The target was a dirigent protein from Triticeae.

Target sequence: MATPLPQTYLTQCCLPCEKELNLVLYLHQVVGPNANQKTIIPTKPGESLFGITAVNNWAIVDAPDFKAKVVGHAQGIHVMADQPSVGYYNSFNLAFVEGSFKGATLQVMGIFNPVGEWAIIGGTGELTMARGTIKYKVLQESAGIESIRELIIRAFYTPPSALVVQGA

Starting minibinder: MSSEKIKVKLFSMFEFKDKEGKDWALIVLYDEDDDVYQNPMNSVPDPEAKREQIKKVLESGEAVPIEELL

Backbone model:
């Protein structure tokens, strides 16, 4: 006689409907004396950039303007993991400090370039279970030390309130 | 106000193209204390002129505002 598997709570995978997030925000990167990034592991002068490592606290702003309102921060690292070419491995929390998602974060990972795409691989707070993409491109440049990238954000998430079992 | 000046001892500049064929450069400056400054991967319309500009400042030994180099 085959022993039956224990009855488990592998319940129906009819999850609550996910919410869809569609946002256009902007990333303000600054270097030089007012930088919002810092190299913490340099390479030796005259050698490859492979291994150069920086932390970033890039501003997330609500308009493509160097003086726009800050609504969040991209807090993380970027590492030159490409050899011999140029391509930063980038991983950060997009932490919201204003608006409906204040206190929530998106976990973002990908390659940092002037134009590209990042994966949204998670979320916290209201953005729990987030997954999606950020398509980005440089829109504006100033004095060789500042740039603004447009971020086209699309994600699906299930806020904690939607995860509560709904009773009769 | 005035930008903080740095005295560059070495630099690297790497030109690359994005997926649409536009030209970009990563510029990395090393100051006397081995602190590292990178441009935000801005476009550099005349990379050879930029290299020569940075070389001249390096040869002069003059401390300059970073935005004059990037």
């Amino acid at each position: 006689m085959a022993t039956p598997l224990p009855q488990t709570y592998l319940t129906q995978c009819c999850l609550p409907c996910e919410k869809e997030l569609n946002l256009v925000l902007y990333l303000h990167q600054v270097v030089g004396p007012n930088a919002n990034q810092k190299t913490i592991i340099p390479t030796k002068p005259g050698e490859s950039l492979f291994g150069i490592t920086a932390v970033n606290n890039w501003a997330i702003v609500d308009a493509p303007d160097f003086k726009a309102k800050v609504v969040g921060h991209a807090q993380g690292i970027h590492v030159m993991a490409d050899q011999p070419s140029v391509g930063y491995y980038n991983s950060f929390n997009l932490a919201f400090v204003e608006g409906s998602f204040k206190g929530a974060t998106l976990q973002v990972m990908g390659i940092f370039n002037p134009v590209g795409e990042w994966a949204i691989i998670g979320g916290t707070g209201e953005l729990t279970m987030a997954r999606g993409t950020i398509k980005y491109k440089v829109l504006q440049e100033s004095a060789g030390i500042e740039s603004i990238r447009e971020l086209i954000i699309r994600a699906f998430y299930t806020p904690p309130s939607a995860l509560v079992v709904q009773g009769a | 106000m005035s930008s903080e000046k740095i005295k560059v001892k070495l630099f690297s500049m790497f030109e690359f193209k994005d997926k649409e064929g536009k030209d970009w450069a990563l510029i990395v400056l090393y100051d006397e204390d081995d602190d590292v400054y990178q441009n935000p991967m801005n476009s550099v319309p005349d990379p050879e002129a930029k290299r020569e500009q940075i070389k001249k400042v390096l040869e002069s030994g003059e401390a300059v505002p970073i935005e004059e180099l990037l």

All structures and binding effects described here were computed, not measured.

Against the target, the F14H candidate was predicted to perform better than the starting binder. On the binder's first strand, Phe14 had rested against the target's Leu49 and Val86, while the smaller, more polar histidine kept only Leu49. Elsewhere, binder Tyr30 and Asp34 reached target Lys44 and Pro45, but other contacts disappeared, leaving no clear explanation. This became the working design.

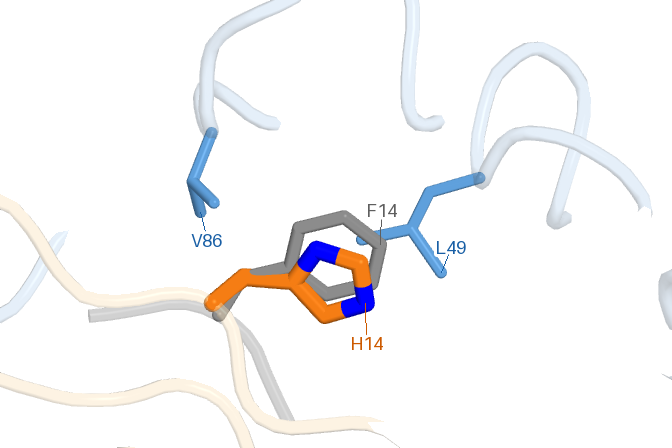
F14H beside target Leu49 and Val86, with the old side chain gray, the new one orange and target residues blue. Throughout, dashed lines are the polar contacts of just the one model drawn; some don't hold up in repeat predictions, and the text doesn't count them.

The candidate with L26V and L70Y showed a large loss in predicted affinity. The binder's second-strand Leu26 had touched target Val86, and its terminal Leu70 had touched target Ile145. No reliable bound arrangement emerged, so the damage could not be traced to either swap.

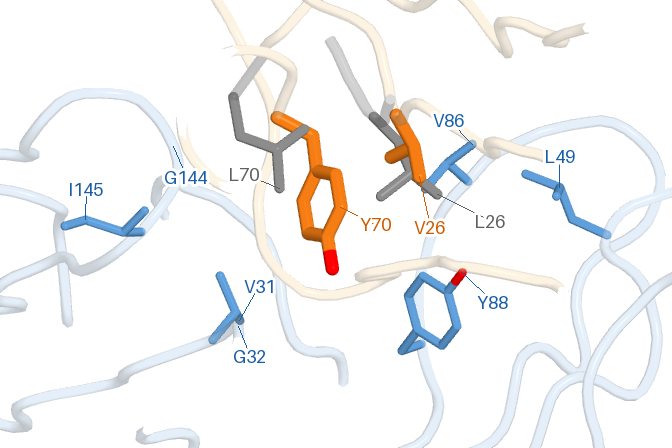
L26V and L70Y, with target residues including Val86 and Ile145.

Computationally, the binder carrying P40N and E67F bound less well than the working design. Pro40, in a binder loop, had nestled among target Gln29, Val31 and Gly144 through Ser147. Asparagine hydrogen-bonded to Gln29 but let go of that last stretch, suggesting that the rigid proline ring fitted better. Near the binder's end, Phe67 kept target Ile145 but lost Pro33, and may have shared the cost.

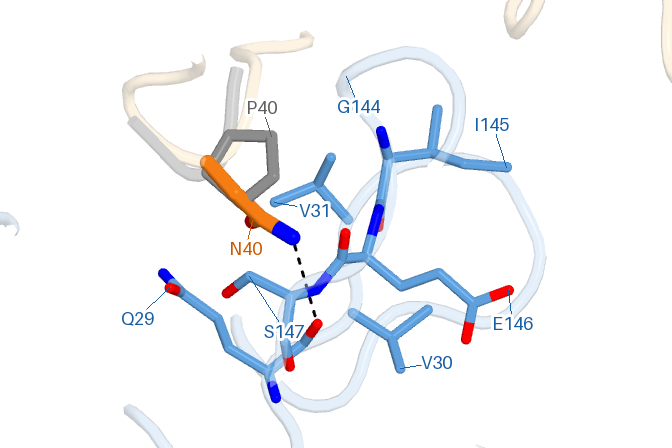
P40N among target Gln29, Val31 and Gly144 through Ser147.

In this binder, S3L with M41Y reduced predicted binding. The binder's loop residue Met41 had lain against target Tyr88, Phe112, Asn113 and Pro114. Tyrosine lost the aromatic partners, perhaps because its stiff ring could not bend into place as methionine could. Binder Leu3 also gave up serine's contact with target Pro33.

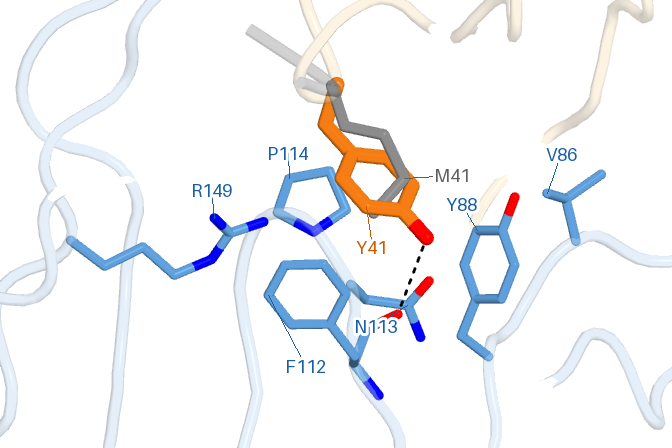
M41Y near target Tyr88, Phe112, Asn113 and Pro114.

What L10S and V36M did, basically, was boost predicted binding. On the binder's third strand, Val36 had reached only target Pro42, whereas the longer methionine also reached Thr39 and Ile52. On its first strand, Ser10 retained little of leucine's contact with target Pro45. The added nonpolar contact plausibly outweighed that loss, though neither swap was tested alone. Both entered the working design.

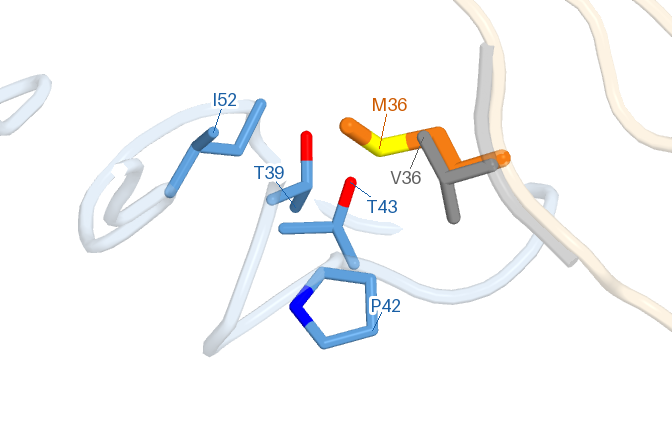
V36M with target Thr39, Pro42, Thr43 and Ile52.

Against the target, the candidate with S10D and D34N was predicted to perform on par with the working design. Binder Asp10 sat more firmly against target Pro45 than serine had, and third-strand Asn34 kept aspartate's contact with the same proline. Moving a negative charge between these positions seemed to matter little, and neither swap was kept.

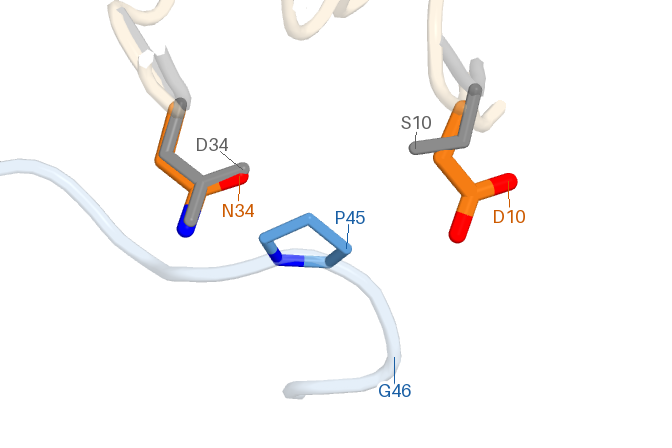
S10D and D34N beside target Pro45 and Gly46.

Candidate N42K showed a steep drop in computed affinity. The binder's loop residue Asn42 had hydrogen-bonded to target Ser147 and the backbone of Gly144 and Glu146. Lysine merely grazed target Gln29, and the binder shifted. A short amide can both donate and accept hydrogen bonds, a role that a long, charged side chain probably could not fill.

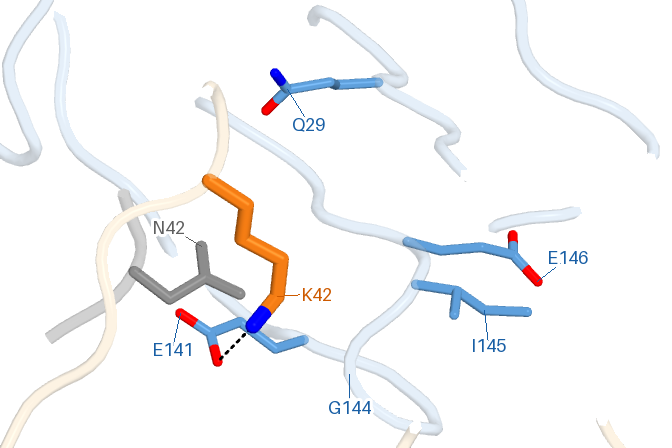
N42K near target Gln29, Gly144 and Glu146, with the old binder overlaid on the new pose.

Computationally, the binder carrying Y30M and L70Y bound unfavorably compared with the working design. Its second-strand Tyr30 had hydrogen-bonded to target Thr43 and lain along Lys44 and Pro45. The binder now sat differently, with Met30 against target Thr39, Leu49 and Ile52, and Tyr70 against target Gly144 instead of Ile145. Losing the hydrogen bond may have loosened an anchor, though either swap could have moved the binder.

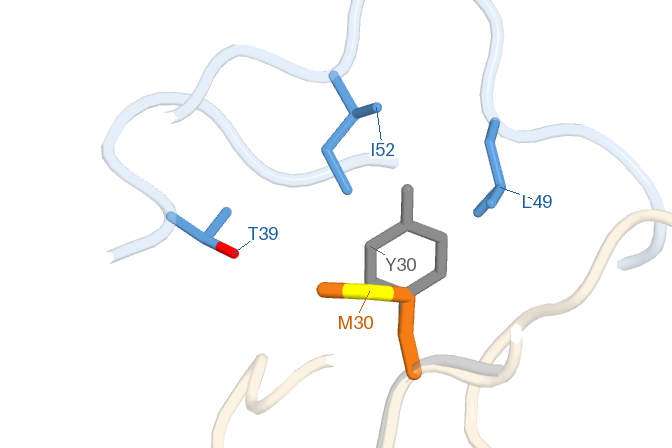
Y30M near target Thr39, Leu49 and Ile52, with the old binder overlaid on the new pose.

In this binder, D34K left predicted binding about the same. Binder Asp34 had touched target Pro45, while lysine found no lasting partner, so that contact appeared dispensable. The working design kept its aspartate.

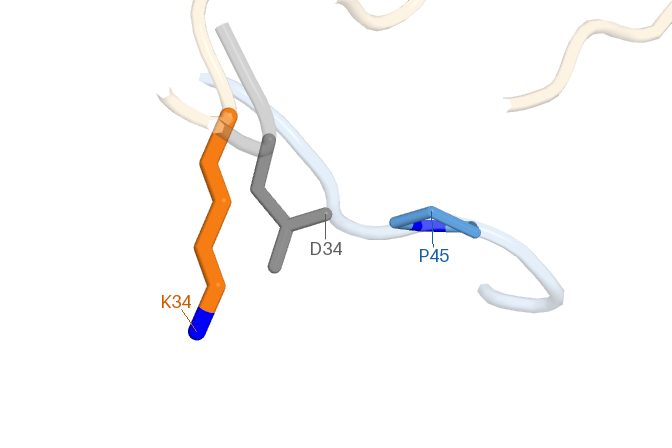
D34K beside target Pro45.

What E4S and L70F did was strengthen modelled binding. At the binder's end, Phe70 traded leucine's contact with target Ile145 for Val31 and Gly144, where a flat, nonpolar ring may have fitted well. Near the other end, Ser4 settled against target Pro33, which glutamate had only brushed. Binder Asp18 and Lys19 also reached target Val115, although binder Asn42 lost its hydrogen bond to target Glu146. The credit could not be divided, and both swaps were carried forward.

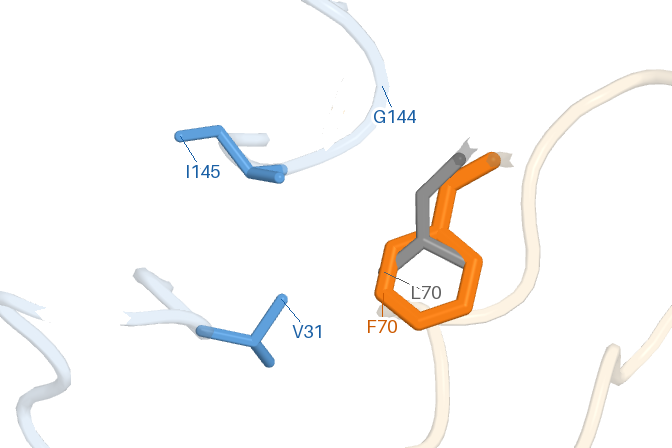
L70F with target Val31, Gly144 and Ile145.

Against the target, the candidate with W24Q and M36I was predicted to perform far worse than the working design. The binder's second-strand Trp24 had covered target Pro114 and Val138, but glutamine hardly reached Pro114. Binder Ile36 kept target Pro42 and gained Thr39 while losing Thr43 and Ile52. Removing a broad ring from a hydrophobic patch probably hurt, as might the shorter reach of isoleucine.

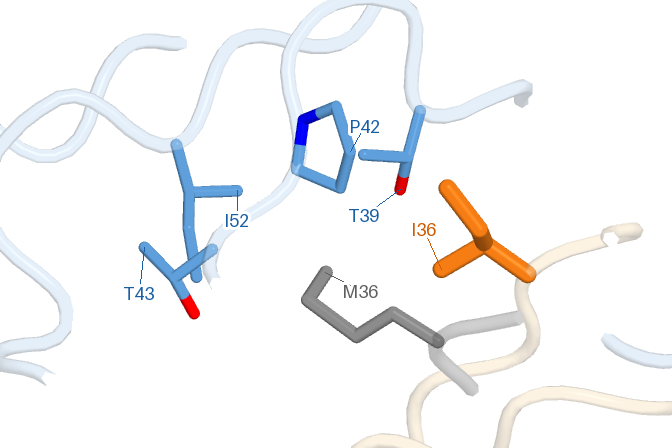
M36I with target Thr39, Pro42, Thr43 and Ile52.

The candidate with Q38F and M41V lost predicted affinity. The binder's third-strand Gln38 had hydrogen-bonded to target Tyr88, while phenylalanine, lacking a polar group, only skimmed the area. Binder Val41 kept target Pro114 but fell short of Tyr88, Phe112 and Asn113. Both swaps thus loosened the hold on Tyr88, a plausible source of the loss.

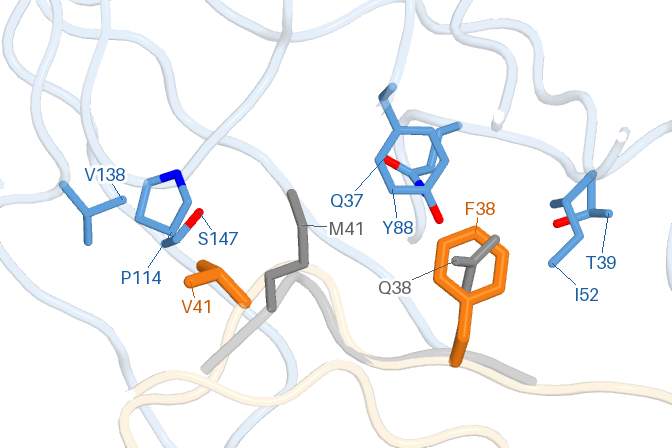
Q38F and M41V, with target residues including Tyr88 and Pro114.

Computationally, the binder carrying F16R and Y30A bound much more weakly than the working design. Its first-strand Phe16 had leaned on target Val86 and Pro114, nonpolar partners poorly suited to arginine, which only grazed Val86. Binder Ala30 kept target Pro45 but lost tyrosine's hydrogen bonds to Thr43 and the Lys44 backbone. Either missing aromatic side chain could have mattered.

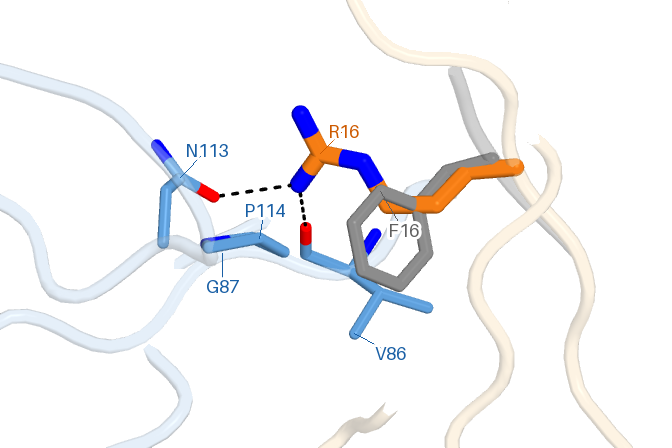
F16R near target Val86 and Pro114.

In this binder, D18T sharply reduced predicted binding. Its first-strand Asp18 had touched target Val115, whereas threonine made no stable contact. The binder shifted, pulling its Phe16 off target Pro114 and its Lys19 off Val115. Aspartate may have helped shape this part of the binder, but its contact alone did not explain so large a loss.

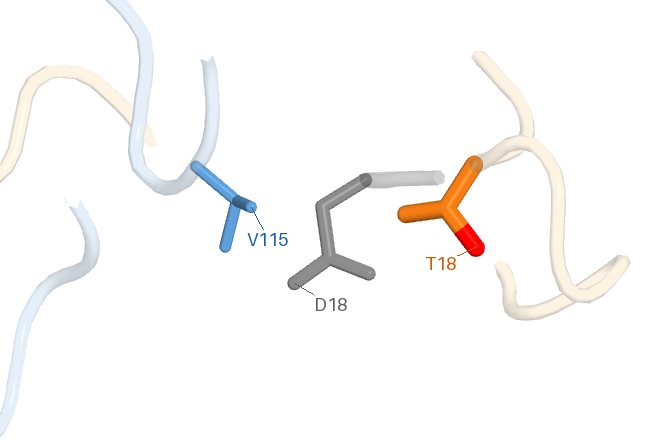
D18T beside target Val115.

What H14N did, basically, was cut predicted binding severely. Binder His14 had rested on target Leu49, while asparagine hydrogen-bonded to the backbone of target Ser85. The binder moved, and its Ser4, Phe16 and Asp18 lost target Pro33, Pro114 and Val115, respectively. Since both histidine and phenylalanine had reached Leu49, a ring here may have helped seat the binder.

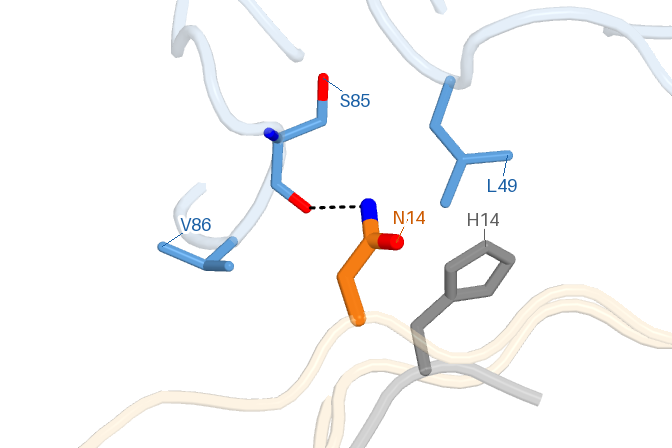
H14N with target Leu49, Ser85 and Val86.

Against the target, the candidate with F16Y and F70L was predicted to perform worse than the working design. Binder Tyr16 kept target Pro114 but lost Val86, perhaps because the added hydroxyl suited that nonpolar spot poorly. Binder Leu70 returned to target Ile145, leaving Val31 and Gly144, and binder Asp18 and Lys19 slipped off target Val115. This fitted a preference for phenylalanine at both positions without isolating either.

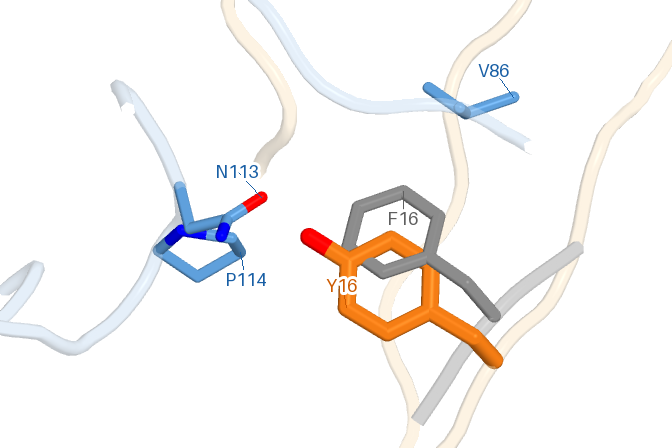
F16Y near target Val86, Asn113 and Pro114.

The best design overall carried E4S, L10S, F14H, V36M and L70F, and was predicted to bind far better than the start.

Its sequence: MSSSKIKVKSFSMHEFKDKEGKDWALIVLYDEDDDMYQNPMNSVPDPEAKREQIKKVLESGEAVPIEELF

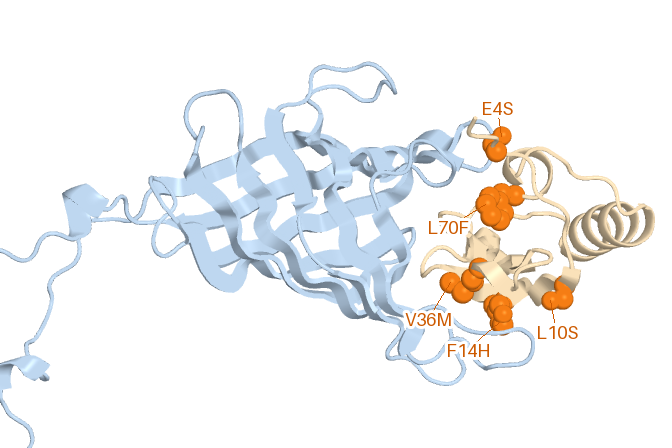
The final complex, with the target pale blue, the binder pale orange and side chains that differ from the start as orange spheres.

For this target, the predictions favored rings against nonpolar surfaces: binder Phe16 and Trp24 around target Pro114, binder His14 on target Leu49, and binder Pro40 and Phe70 by target Val31. They also favored flexible methionines at binder positions 36 and 41, reaching target Ile52 and the Tyr88 and Phe112 patch, respectively. The preferred polar anchors were binder Tyr30, Gln38 and Asn42, which in the best design hydrogen-bonded to target Thr43, Tyr88 and Glu141, with the unvaried binder Ser43 also holding Glu141. Binder positions 10 and 34 tolerated various polar side chains.

Many of these preferences rested on paired swaps. The clearest things to avoid were lysine at binder position 42, threonine at 18 and asparagine at 14, each of which alone shifted the binder and greatly weakened predicted binding.